# Tuning a nanobody against a BrnT family toxin

The starting design was a 118-residue nanobody that sat across a strand, a loop and a helix of its target, a BrnT family toxin. All structures here were modeled, so every effect on binding is a prediction rather than a measurement.

Target: MAKARFEWDSEKDQDNQKKHGVSFASAQFSFTDPNRVIAEDLSHSGTEKRYYCFGRVRDGILTVRFTYRGQVIRIFGAGYWRKGRQIYEQENKIHKRASRKIKDRY

Starting design: QVQLVESGGGLVQAGGSLRLSCAASGFTSSINAMAWFRRAPGKEREFVAAIDWILDDIFYTDSVKGRFTISRDHAKNTVSLQMNSLRPEDTAVYYCATTLLRSARRYWGQGTRVTVSA

The two are predicted to dock like this:
């Protein structure tokens, strides 16, 4: 696959923007982060496997919920969630910055 | 080499209880979830229960809700399934499964047989 393609339901995108302040157009850029972490959401993978992508978008680590539909990535949720950031940092061996006392977006 | 070892299966009368355990070892990356699946004679493997390390989420298939409890041992890479109020329909080989971060592969144990007699 030379280039990833994305799709989403526009109503879900609008709801996600209202609830979490994140558009799915913005969320697709988590997949361009070379340090991104992908994991299966095994508990919610019924007949269709569901996944998380943890990737940097702007100045935070975005958690993106998605499925594969053929060669297309279908996004159905996204947010700056603390647990996703923690996993991303641990997997990339990013230690808490000793000089950093700012609150990350959650 | 990733290894999953199930234990605790056996023969039990309807209404009885069993506790299954699964110990995981040999990972090259972090576990992100562990689950139980089962295969009844002549049927496909079906999802039973899972515990998700990412969201601290627990999910059960409808037919076992209220009867089965999945739990993990924080100090060990072990997941357990407490099965209460067992029914003959719960008769199956129970498989432990896990997924790892940065991997699309599911890993499976060899299974442990549970037989519930009427």
């Amino acid at each position: 696959m030379a280039k990833a393609r994305f799709e989403w339901d526009s109503e879900k995108d609008q709801d996600n923007q209202k609830k979490h302040g994140v558009s799915f157009a913005s969320a697709q850029f988590s997949f361009t982060d070379p340090n991104r972490v992908i994991a299966e959401d095994l508990s919610h993978s019924g007949t269709e496997k569901r996944y998380y992508c943890f990737g940097r978008v702007r100045d935070g680590i975005l958690t993106v919920r998605f499925t594969y539909r053929g060669q297309v990535i279908r996004i159905f949720g996204a947010g700056y969630w603390r647990k996703g950031r923690q996993i991303y940092e641990q997997e990339n061996k990013i230690h808490k910055r000793a000089s950093r006392k700012i609150k990350d977006r959650y | 080499q990733v290894q999953l070892v199930e234990s605790g299966g056996g023969l039990v009368q309807a209404g009885g209880s069993l506790r299954l355990s699964c110990a995981a070892s040999g990972f090259t990356s972090s576990i992100n979830a562990m689950a139980w699946f089962r295969r009844a004679p002549g049927k496909e493997r079906e999802f039973v229960a899972a515990i998700d390390w990412i969201l601290d989420d627990i999910f059960y298939t409808d037919s076992v809700k209220g009867r089965f409890t999945i739990s993990r041992d924080h100090a060990k890479n072990t997941v357990s399934l407490q099965m209460n109020s067992l029914r003959p329909e719960d008769t199956a080989v129970y498989y432990c499964a896990t997924t790892l971060l940065r991997s699309a592969r599911r890993y499976w144990g060899q299974g442990t047989r549970v037989t519930v007699s009427a």

Numbering is sequential along each chain, with no antibody scheme. CDR3 lay along target strand V37–E40 and reached the helix bearing I87 and E91. Binder A33, A35 and F37 gathered around target loop residue L42, while CDR2 met target S43, Y52 and K83.

## CDR3 along the strand and helix

Round 1 made the substitution L101F, at a leucine that touched target I87 and E91. The variant came out ahead in the prediction and became the running best. F101 kept both contacts and added target V37 and A39, so the larger ring probably bridged helix and strand better. Other contacts shifted too, including the loss of a salt bridge between binder R102 and target E91.

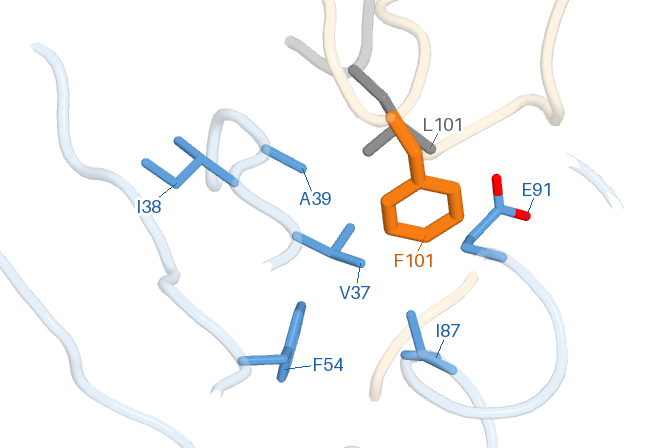
L101F, with the old side chain gray, the new one orange, and target residues including V37, A39, I87 and E91 blue. The close-ups each come from a single predicted structure, whose polar contacts are dashed; the text follows the consensus of the predictions, so the two can differ.

In round 2, A104L replaced an alanine with no steady target contact. The prediction put it ahead, and it was kept. L104 lay against target Y51 and Y68, suggesting that the longer nonpolar side chain reached an aromatic patch that alanine could not.

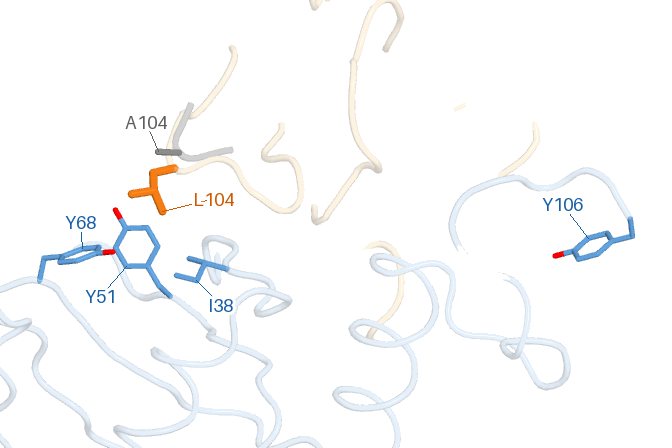
A104L beside target I38, Y51 and Y68.

Round 3 tried F101L, removing the ring that spanned target V37, A39, I87 and E91. It came out behind, and F101 stayed. Leucine missed target A39, and although binder R102 regained its salt bridge, fuller nonpolar coverage seemed to matter more.

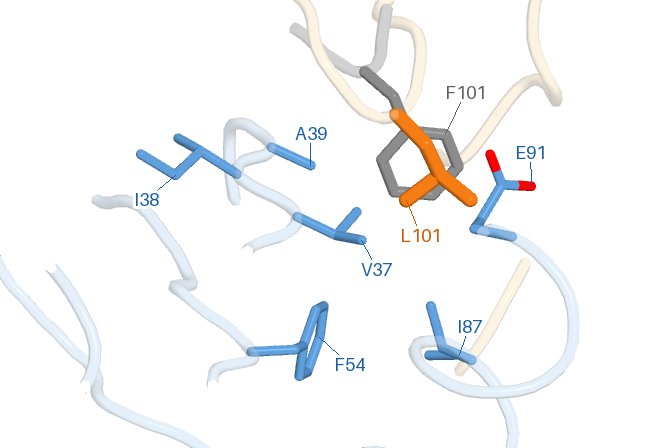
F101L among target V37, A39, I87 and E91.

## Around target E40, L42 and S43

Binder R106 touched target E40 and L42 and formed a salt bridge with E40, despite the like charge of target K49 nearby. Round 4 tested R106Y, which fell far behind in the prediction and was dropped. The complex could not be modeled reliably, so no new contacts could be read. Losing the charge pair was a plausible cause.

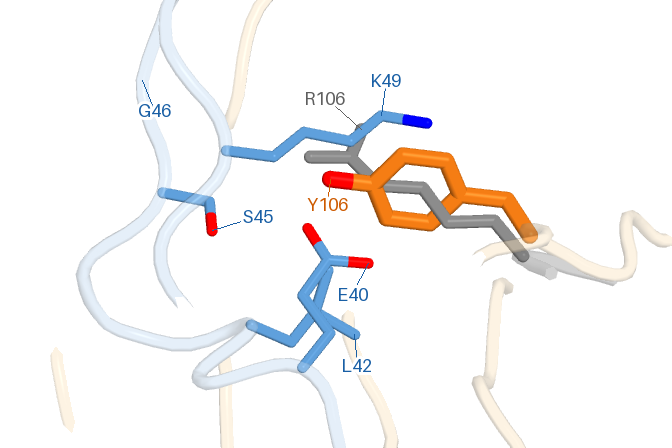
R106Y laid onto the earlier design's pose, near target E40, L42 and K49.

Round 5 combined A35L and A50N, at alanines resting against target L42 and S43, respectively. The pair came out far behind and was discarded. Its placement was uncertain. Larger side chains may have crowded the target loop, but neither substitution could be blamed alone.

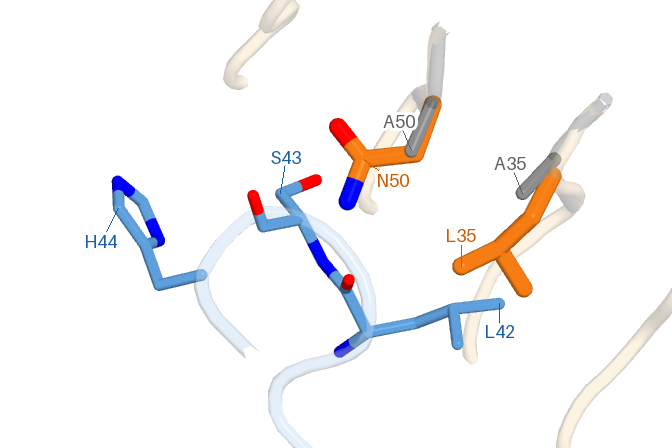
A35L and A50N laid onto the earlier design's pose, by target L42, S43 and H44.

## Across the CDR3 face

T99F and F101L came together in round 6. Binder T99 had touched target L42, and F101 had linked the strand and helix. This variant landed far behind the running best, without a dependable pose. F101L alone had cost less, which suggested that a bulky ring at 99 added to the harm.

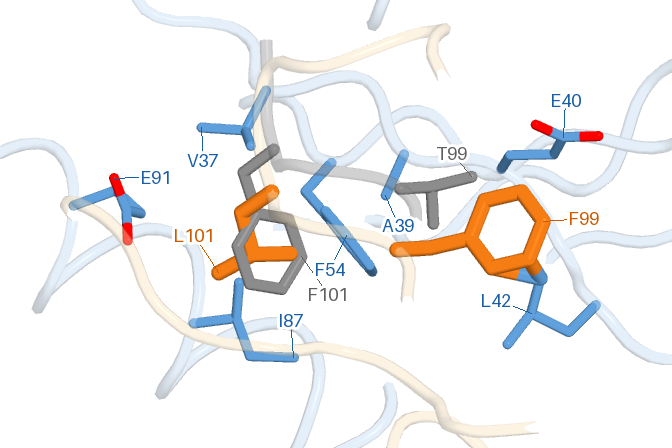
T99F and F101L with target V37, A39, E40, L42, I87 and E91.

Round 7 changed the arginine beside target E40 and L42 through R106H. The prediction placed it far behind and left its binding mode unresolved. Histidine is shorter and mostly neutral, so like tyrosine it probably could not replace the salt bridge.

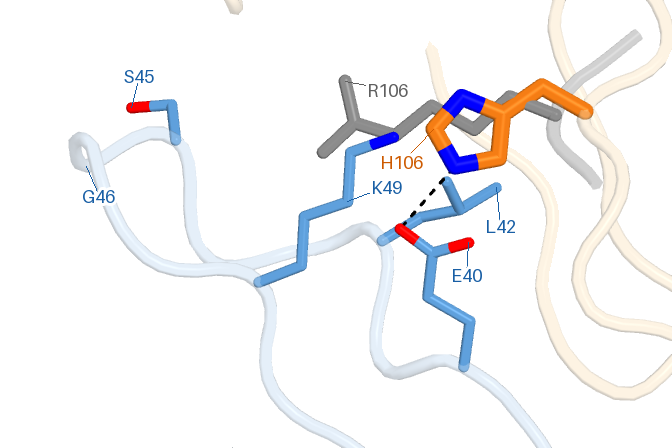
R106H near target E40, L42 and K49.

In round 8, F101N replaced the ring lying on target V37, A39, I87 and E91. It came out far behind, with no trustworthy arrangement to inspect. A small polar amide was likely a poor match for this largely nonpolar patch.

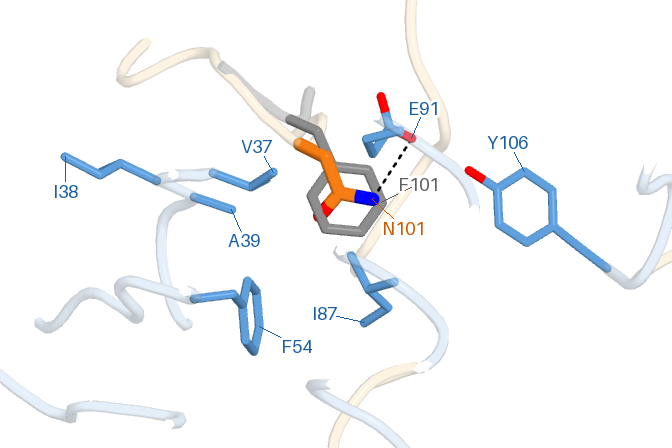
F101N amid target V37, A39, I87 and E91.

Round 9 introduced R102F. The arginine had touched target V37 and made hydrogen bonds to target N92 and the backbones of R36 and I38. The substitution came out ahead and joined L101F and A104L in the running best. F102 kept the backbone bond to I38 and lay against target V37, E91, N92 and H95. Binder S103 gained its own backbone bond to I38, and binder L104 also reached that residue. The ring may have settled against the helix in a way that improved pairing with the strand.

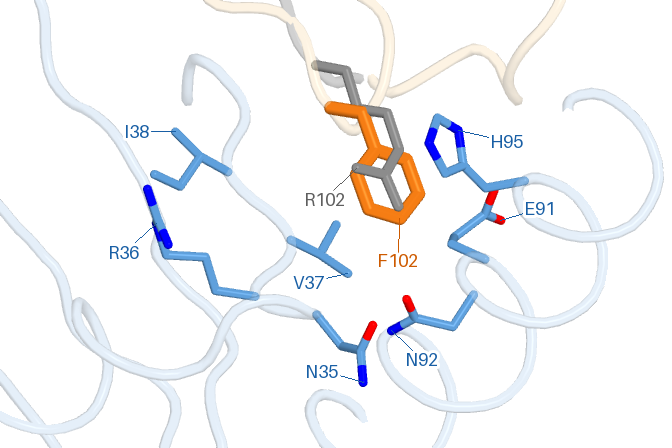
R102F with target R36, V37, I38, E91, N92 and H95.

## CDR2 beside target D41

Binder D52 sat close to target D41, another negative charge, and round 10 reversed its sign with D52R. The result was far behind in the prediction, and D52 was retained. No clear pose emerged to explain this. Opposite charges can attract, but arginine may have been too long for the space.

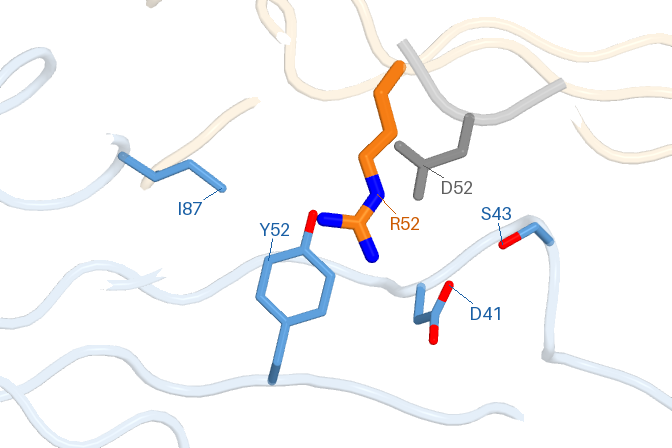
D52R near target D41, S43 and Y52.

## CDR3 positions 99 to 101

Round 11 applied F101S to the ring contacting target V37, A39, I87 and E91. Serine came out far behind, and the nanobody had no well-defined position. So small and polar a side chain presumably left the patch uncovered.

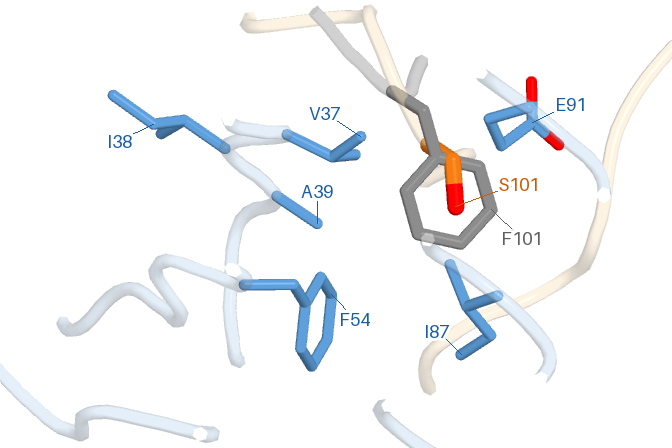
F101S facing target V37, A39, I87 and E91.

F101I, in round 12, exchanged the same bridging ring for a branched aliphatic side chain. It finished far behind the running best and could not be placed reliably. With the leucine result, this suggested that nonpolar character was insufficient without phenylalanine's reach and flat shape.

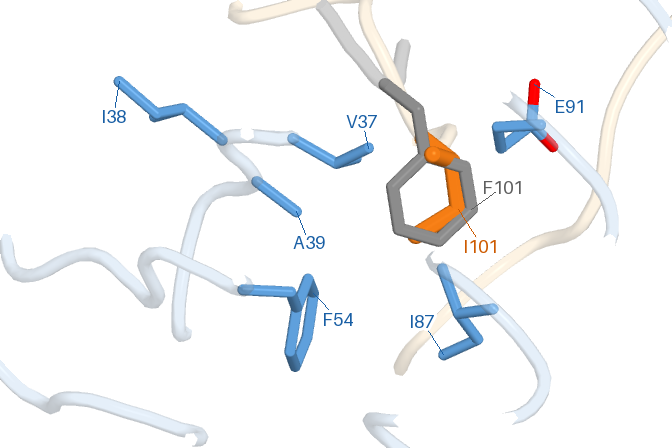
F101I alongside target V37, A39, I87 and E91.

Round 13 made L100D, at a leucine that only grazed target I38 and A39. The prediction left it far behind, with an uncertain pose. Those faint contacts did not explain the loss. Leucine may have supported the shape of CDR3, or a charge may have been costly to bury there.

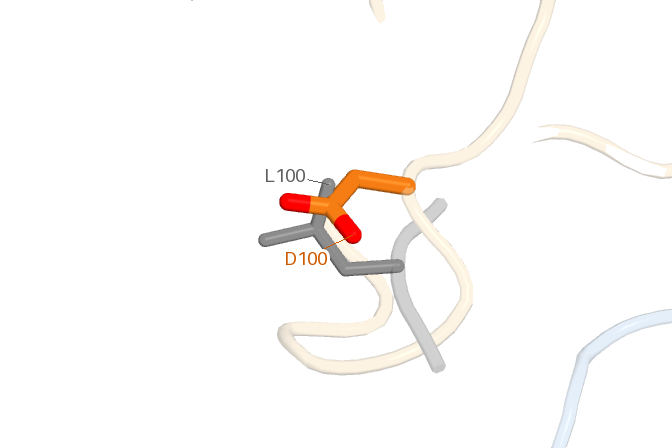
L100D, with no target residue close enough to be drawn.

In round 14, T99N altered a threonine then touching target E40 and L42. It came out far behind, leaving the running best unchanged. No settled complex was obtained, but the longer amide may have fitted poorly so close to the strand.

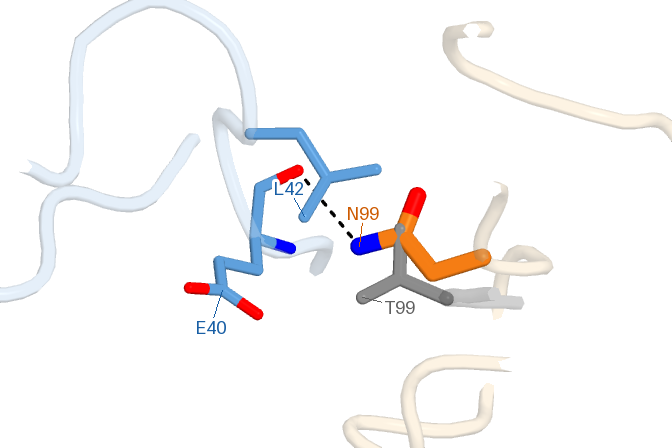
T99N next to target E40 and L42.

## CDR1 and the base of CDR3

Binder N32 rested on target A39 and hydrogen-bonded to the backbone of target E40. Round 15 tried N32F, which came out far behind and was set aside. Its contacts were unresolved. Phenylalanine cannot make a side-chain hydrogen bond like asparagine's, and its bulk may also have interfered.

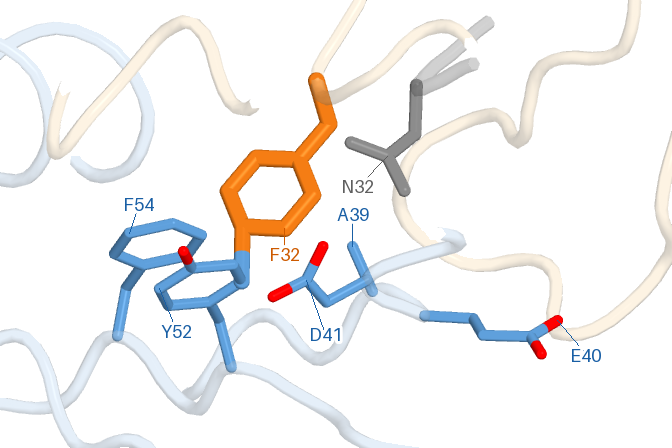
N32F with target A39, E40, D41, Y52 and F54.

Round 16 paired S30R with T99S. Binder S30 had hydrogen-bonded to target E91, while T99 had touched target E40 and L42. Together they came out ahead in the prediction, and both were carried forward. R30 formed a salt bridge with E91 and reached target I94. S99 hydrogen-bonded to the E40 backbone, while binder R106 lost its packing against E40 but kept the salt bridge. Either new interaction could have helped, since neither substitution was tested alone.

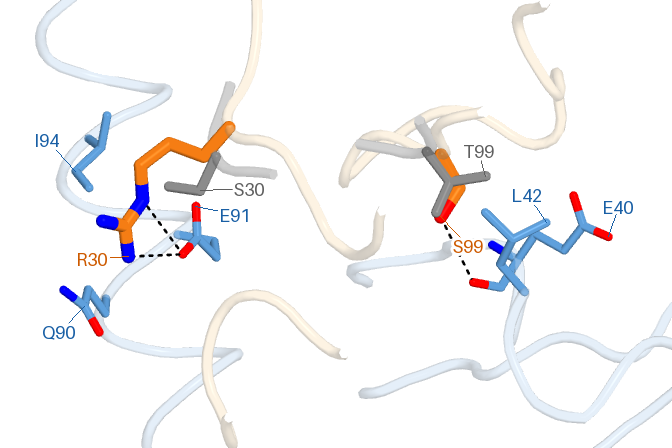
S30R and T99S with target E40, L42, E91 and I94.

Round 17 tested A35I, at an alanine in contact with target L42. It fell far behind the running best and was not kept. No reliable pose was found. As with the variant containing A35L, the likely problem was extra bulk where L42 needed room.

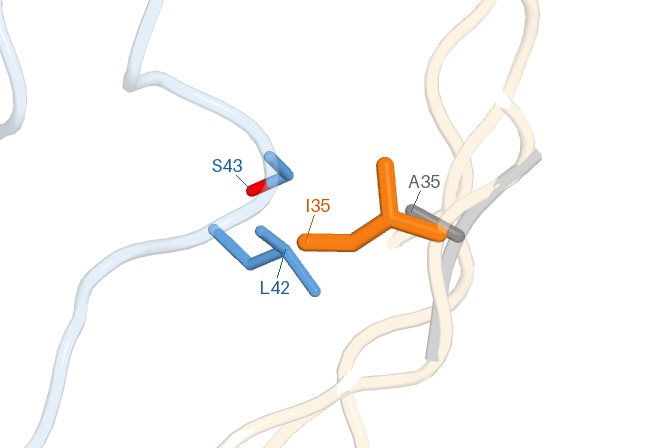
A35I laid onto the earlier design's pose, beside target L42 and S43.

## The whole interface

The overall best was the round 16 design, carrying S30R, T99S, L101F, R102F and A104L. It came out far ahead of the start in the prediction, and its interface was modeled with confidence.

Final design: QVQLVESGGGLVQAGGSLRLSCAASGFTSRINAMAWFRRAPGKEREFVAAIDWILDDIFYTDSVKGRFTISRDHAKNTVSLQMNSLRPEDTAVYYCATSLFFSLRRYWGQGTRVTVSA

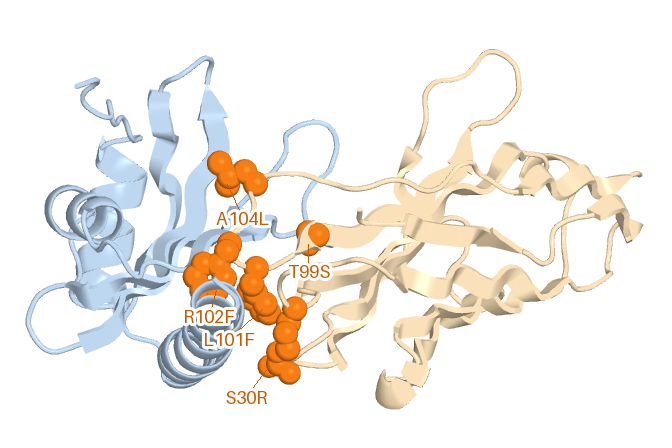
The final complex, with the target pale blue, the binder pale orange, and side chains that differ from the start as orange spheres.

Against this target, the predictions favored a CDR3 that paired its backbone with target I38 and laid large nonpolar side chains around it. That meant phenylalanine at binder 101 and 102, spanning strand and helix, and leucine at 104 against target Y51 and Y68. They also favored arginine at 106 for the charge of target E40, and asparagine at 32 for its backbone. Arginine at 30, facing target E91, and serine at 99 were favored as a pair.

Near target L42 and S43, the predictions preferred small side chains at binder 35 and 99, and possibly at 50, which was never changed alone. They argued against replacing the ring at 101 with aliphatic or polar residues, removing the charge at 106, or placing phenylalanine at 32, arginine at 52 or aspartate at 100.